Engineer: The target is a cytoplasmic protein from Enterobacteriaceae, or possibly one domain of it: MSIICFSSTSNTYFSEENIPAYKASGLWSNDFYALTDEEVDKYYMKTPPKGMYLGSSNGRIAWVCIPPPTQDDLISAANQEKKKRIDQANEHMNSRRWPGKAALGRLTGDELAQYNLWLDYLDALKAVDTSVAQNIACPIRKAIHIK

The starting design is a 94-residue minibinder: SKQLDELKEKVRKKLEEQGGGYVKVEVAKEIIELVKEVVAKLNDKEFKKAIKKHLGFLIELVKSAGEYIVIELVKRYLKLIFKLMKVAFEKENQ

Where do they meet?

Analyst: The structures and binding outcomes here are all computed, not measured. Binder helix 3 runs along target residues including Tyr13, Ser15, Asn18, Tyr22 and Met45, while helix 4 covers the target's Thr12, Leu27 and Tyr53. This design is the baseline until a variant beats it.

Engineer: What happens with binder Glu17 to Pro and Phe47 to Ile?

Analyst: The pair is predicted to diminish binding, and no reliable pose emerges. Glu17 has no steady target contact, but proline may disrupt helix 1. Phe47, in helix 3, rests on target Ala21 in the baseline. Either substitution could be responsible.

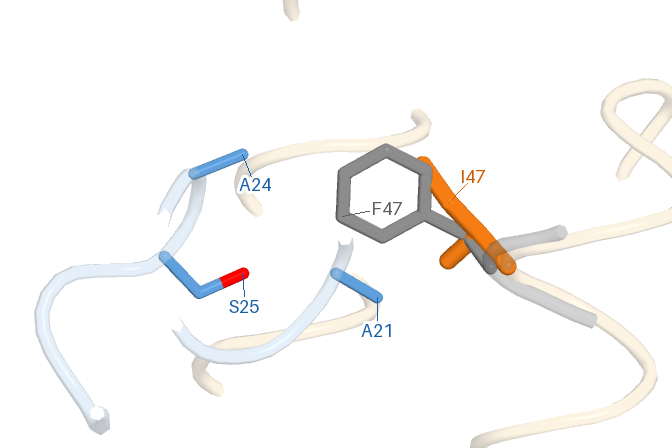
Phe47 to Ile, overlaid on the baseline pose near target Ala21, Ala24 and Ser25, with the old side chain gray, the new orange and the target blue. Here and below, any dashes link polar atoms that lie close in one sampled model; the discussion ignores those that don't recur across predictions.

Engineer: And Lys53 to Glu, in helix 3?

Analyst: The modelled interaction gets much stronger, making this the baseline. Lysine merely leans on target Ser15. Glutamate hydrogen-bonds to that serine's backbone and side chain, and to target Asn18, Tyr22 and Tyr44. This cluster of donors apparently suits a carboxylate, which accepts hydrogen bonds as lysine's ammonium cannot.

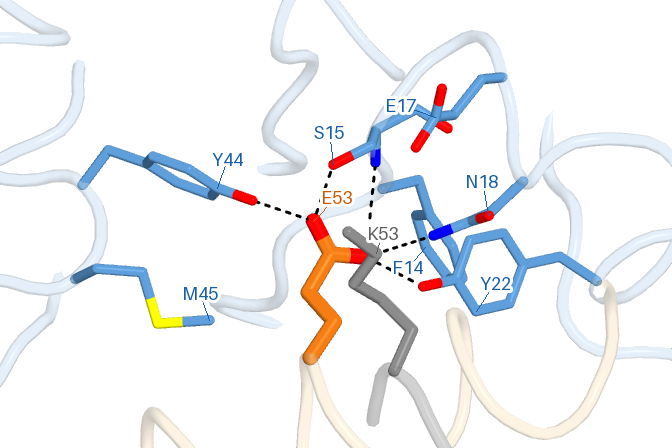
Lys53 to Glu among target Ser15, Asn18, Tyr22 and Tyr44.

Engineer: What about Lys49 to Gly with Lys83 to Ala?

Analyst: Predicted binding is about unchanged, so the baseline stays. Position 49 only grazes the target either way, and alanine at 83 still meets target Leu27, suggesting neither long side chain is essential.

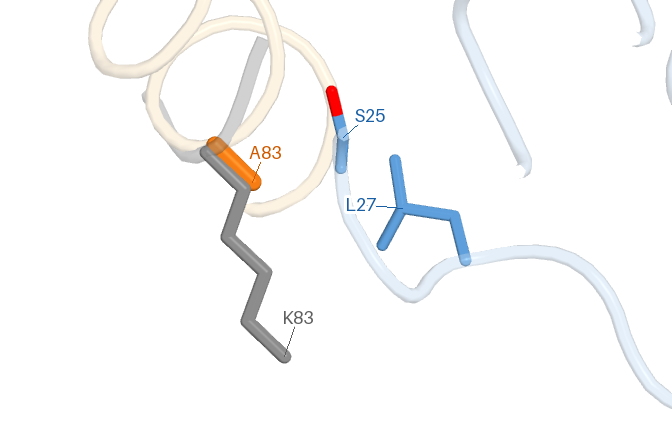
Lys83 to Ala beside target Ser25 and Leu27.

Engineer: Arg76 to Gln, in helix 4?

Analyst: That is predicted to destabilize the complex. Arginine hydrogen-bonds to the backbone of target Leu54, whereas the shorter glutamine finds no lasting partner.

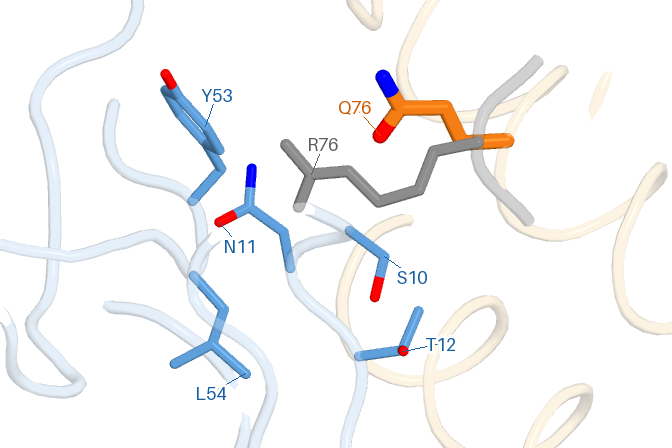
Arg76 to Gln near target Asn11, Tyr53 and Leu54.

Engineer: How does Phe47 to Leu fare?

Analyst: It comes out far behind in the prediction. Leucine still touches target Ala21, but binder Glu46 no longer does, and binder Glu53 loses its bond to the target's Ser15 backbone and its packing against Tyr44. The aromatic ring may help seat helix 3.

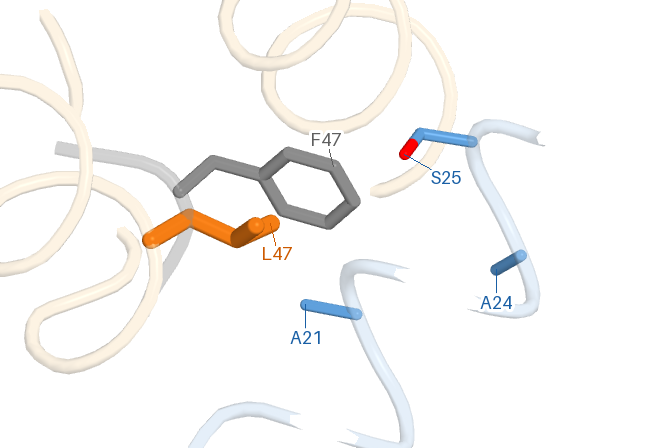
Phe47 to Leu beside target Ala21, Ala24 and Ser25.

Engineer: Ala50 to Phe together with Lys83 to Val?

Analyst: The modelled interaction gets much weaker, with no dependable pose. Ala50 sits against target Asn18 and Tyr22, where a ring may not fit. Valine, replacing the lysine on target Leu27, also suits helices poorly, so the cause is unresolved.

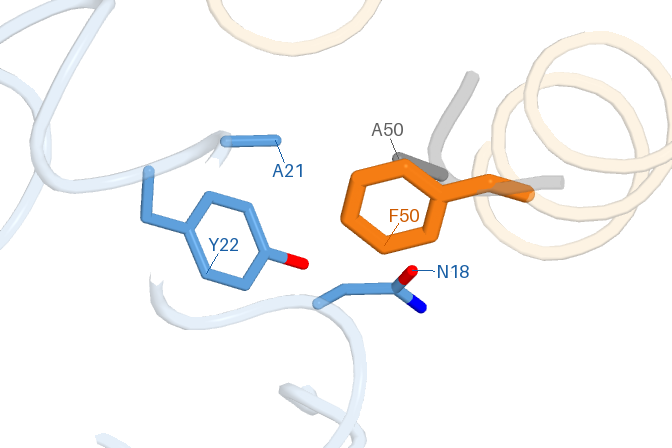
Ala50 to Phe near target Asn18, Ala21 and Tyr22.

Engineer: Lys49 to Ser with Arg76 to Met?

Analyst: The prediction is roughly level, and neither is kept. Ser49 gains a hydrogen bond to target Asn18, while Met76 loses the bond to target Leu54 and only brushes Ser10 and Asn11. Gain and loss may cancel.

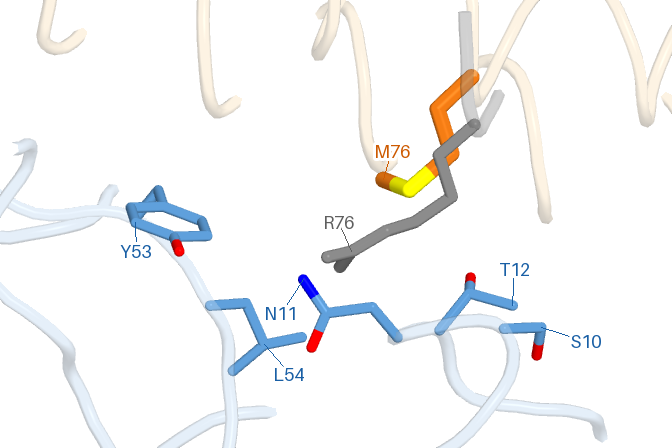
Arg76 to Met near target Ser10, Asn11 and Leu54.

Engineer: What of Ala50 to Ile and Glu60 to Leu, both in helix 3?

Analyst: Together they are predicted to boost binding, and both enter the baseline. Ile50 keeps alanine's partners. Leu60 lies against target Met45, Lys46 and Thr47, giving up glutamate's hydrogen bonds to Thr47, and binder Glu53 loses its bonds to target Ser15. Better nonpolar packing may outweigh those losses, though neither substitution can be credited alone.

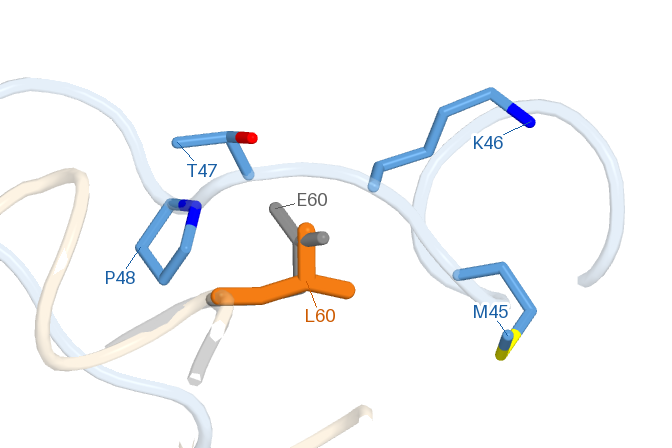
Glu60 to Leu against target Met45, Lys46 and Thr47.

Engineer: Leu80 to Ile, in helix 4?

Analyst: Modelled binding holds about steady, so leucine stays. Both isomers contact target Thr12 and Leu27, a patch that seems to accept either shape.

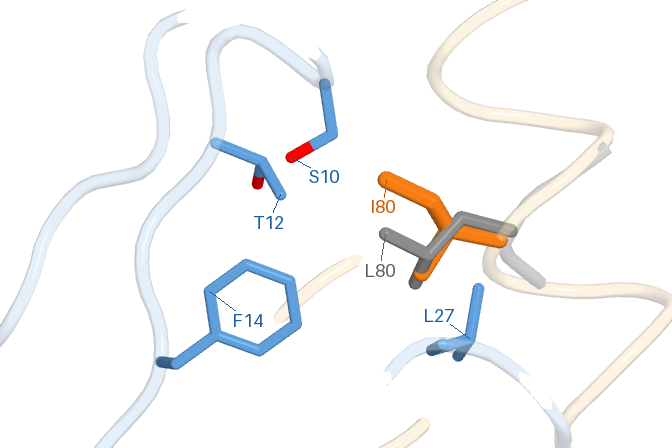
Leu80 to Ile near target Thr12 and Leu27.

Engineer: Phe57 to Gln with Ser64 to Gly, in helix 3?

Analyst: This variant is predicted to destabilize the complex greatly. Phe57 spans target Tyr13, Tyr44 and Met45; glutamine retains only Tyr13, adding a hydrogen bond to target Thr12. Glycine trades serine's packing on target Pro48 for glancing contacts, and binder Leu60 slips off target Lys46 and Thr47. New contacts from binder Tyr22 to target Ile66 and Pro67 evidently don't compensate.

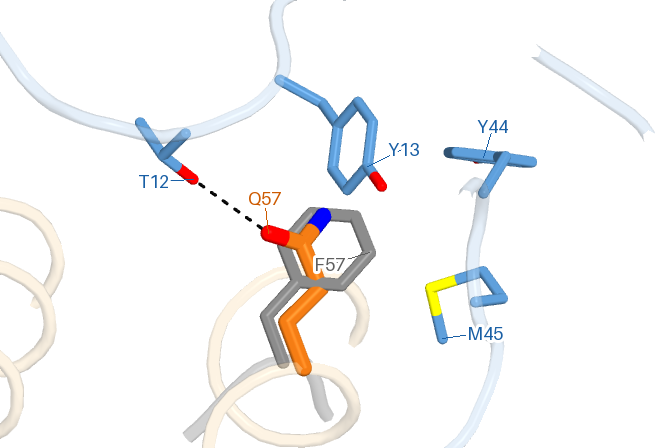
Phe57 to Gln near target Thr12, Tyr13, Tyr44 and Met45.

Engineer: And Phe57 to Gln with Gly21 to Glu?

Analyst: The modelled interaction gets weaker. Binder position 21, in a loop, has no steady target contact in either form. Gln57 touches target Tyr13 and Met45 but loses Tyr44.

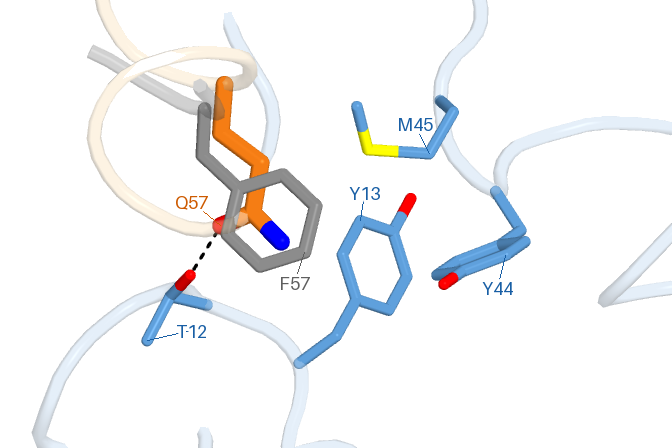
Phe57 to Gln beside target Tyr13, Tyr44 and Met45.

Engineer: What does Phe57 to Gln do alone?

Analyst: It is predicted to diminish binding. Contact with target Tyr44 goes again, although binder Tyr22 bonds to the target's Pro67 backbone and binder Leu61 meets target Tyr53. By comparison, Gly21 to Glu seems to matter little, while Ser64 to Gly probably deepens the loss.

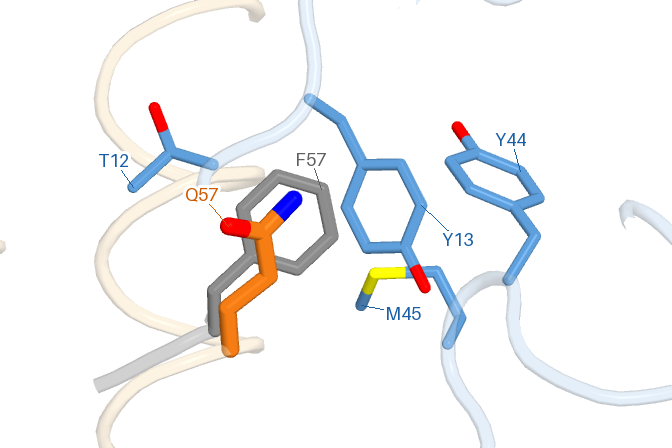
Phe57 to Gln with target Thr12, Tyr13, Tyr44 and Met45.

Engineer: Suppose Phe57 to Gln comes with Leu80 to Ile.

Analyst: That about ties with the baseline in the prediction and isn't adopted. Gln57 contacts only target Tyr13, and Ile80 keeps leucine's partners. Isoleucine seems to offset glutamine's cost, but the contacts don't show how.

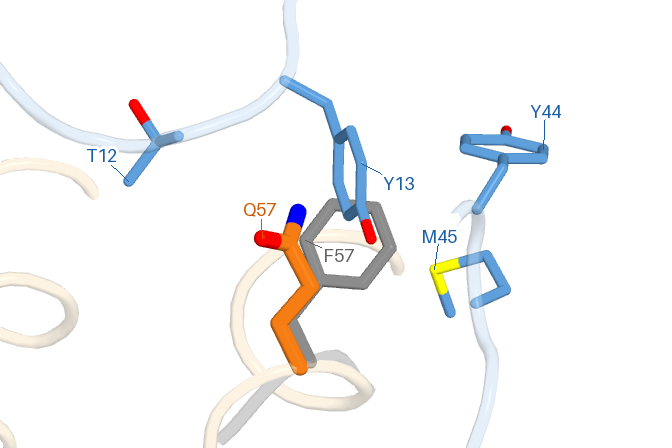
Phe57 to Gln alongside target Tyr13, Tyr44 and Met45.

Engineer: How about Ile50 to Ala, Phe57 to Gln, Val70 to Pro and Leu80 to Ile?

Analyst: The set comes out ahead in the prediction and becomes the baseline. Pro70, in strand 2, settles against target Ile66, which valine only skims. Gln57 hydrogen-bonds to the target's Tyr13 backbone, and positions 50 and 80 keep their partners. Binder Glu53 gains packing on target Tyr13 and Phe14 but loses its bond to Tyr44. Since the substitutions at 57 and 80 are neutral together, the gain plausibly involves Pro70, Ala50 or both.

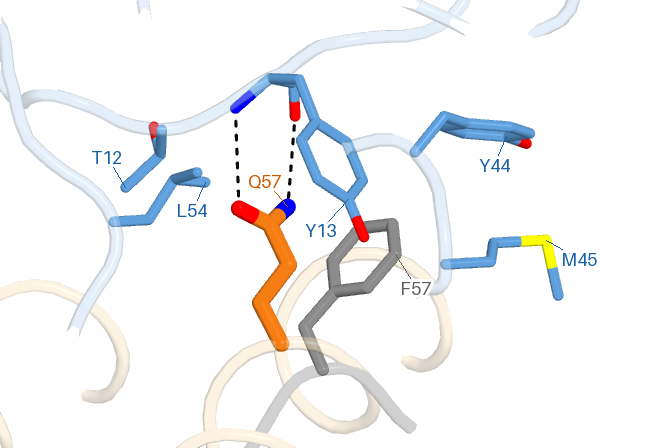
Phe57 to Gln near target Thr12, Tyr13 and Leu54.

Engineer: Leu73 to Lys and Lys83 to Arg, in helix 4?

Analyst: Predicted binding hardly moves, and the baseline stands. Lys73 stays on target Tyr53 and bonds to the target backbone at Asn11 and Leu54; Arg83 stays on target Leu27 and bonds to the Ser25 backbone. However, binder Arg76 loses its hold on target Asn11, Thr12 and Tyr53, so Lys73 may be competing with it.

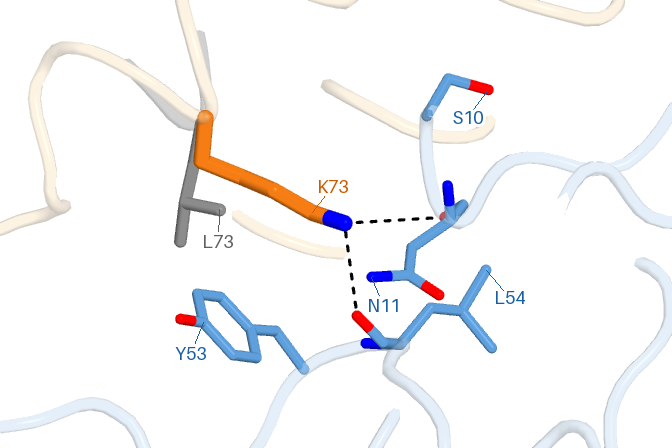
Leu73 to Lys near target Asn11, Tyr53 and Leu54.

Engineer: And Glu53 to His, Gln57 to Trp, Ser64 to Tyr and Leu84 to His?

Analyst: They are predicted to diminish binding sharply, leaving no trustworthy pose. In the baseline, Glu53 and Gln57 bond to the target around Ser15 and Tyr13, Ser64 bonds to its Gly51 and Met52 backbone, and Leu84 covers its Ala21, Tyr22 and Leu27. Bulky rings could crowd the polar sites, and histidine may suit the nonpolar patch poorly, but the effects can't be separated.

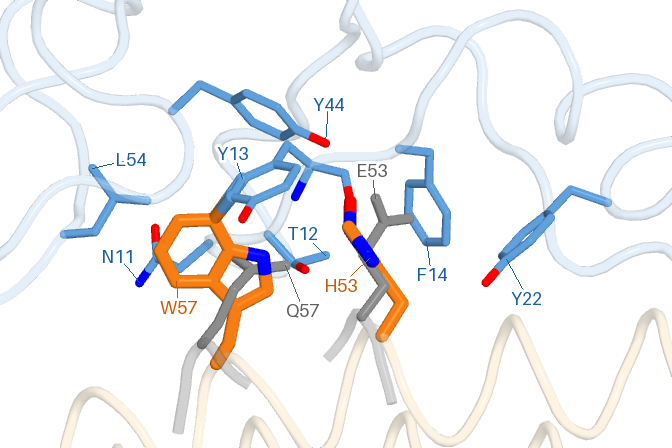
Glu53 to His and Gln57 to Trp near target Tyr13, Phe14, Tyr22 and Tyr44.

Engineer: Which design is best overall?

Analyst: The current baseline, far ahead of the start in the prediction, carries Lys53 to Glu, Phe57 to Gln, Glu60 to Leu, Val70 to Pro and Leu80 to Ile: SKQLDELKEKVRKKLEEQGGGYVKVEVAKEIIELVKEVVAKLNDKEFKKAIKEHLGQLILLVKSAGEYIPIELVKRYLKIIFKLMKVAFEKENQ

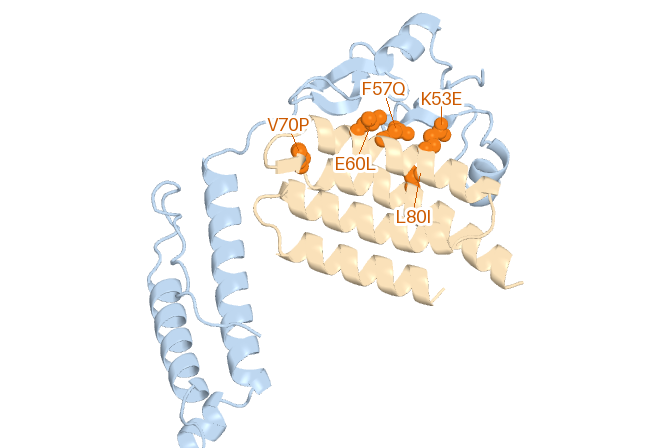
The whole final complex, with the target pale blue, the binder pale orange and side chains that differ from the start as orange spheres.

Engineer: So what does this target want from a binder?

Analyst: Most clearly, the predictions favor glutamate at binder position 53, facing the donors of target Ser15, Asn18 and Tyr22, and phenylalanine at 47, over target Ala21. Arginine at 76, reaching the target backbone, is preferred to glutamine. Nonpolar contacts come from binder Leu60, Pro70, Leu84 and either leucine or isoleucine at 80, though evidence for the first three comes only from combinations. At 57, phenylalanine beats glutamine as a lone choice; glutamine keeps up only in variants with Ile80. Positions 49 and 83 look fairly tolerant.

The predictions argue against leucine at 47 and, less certainly, against glycine at 64, proline within helix 1, and bulky rings at 50, 53 or 64.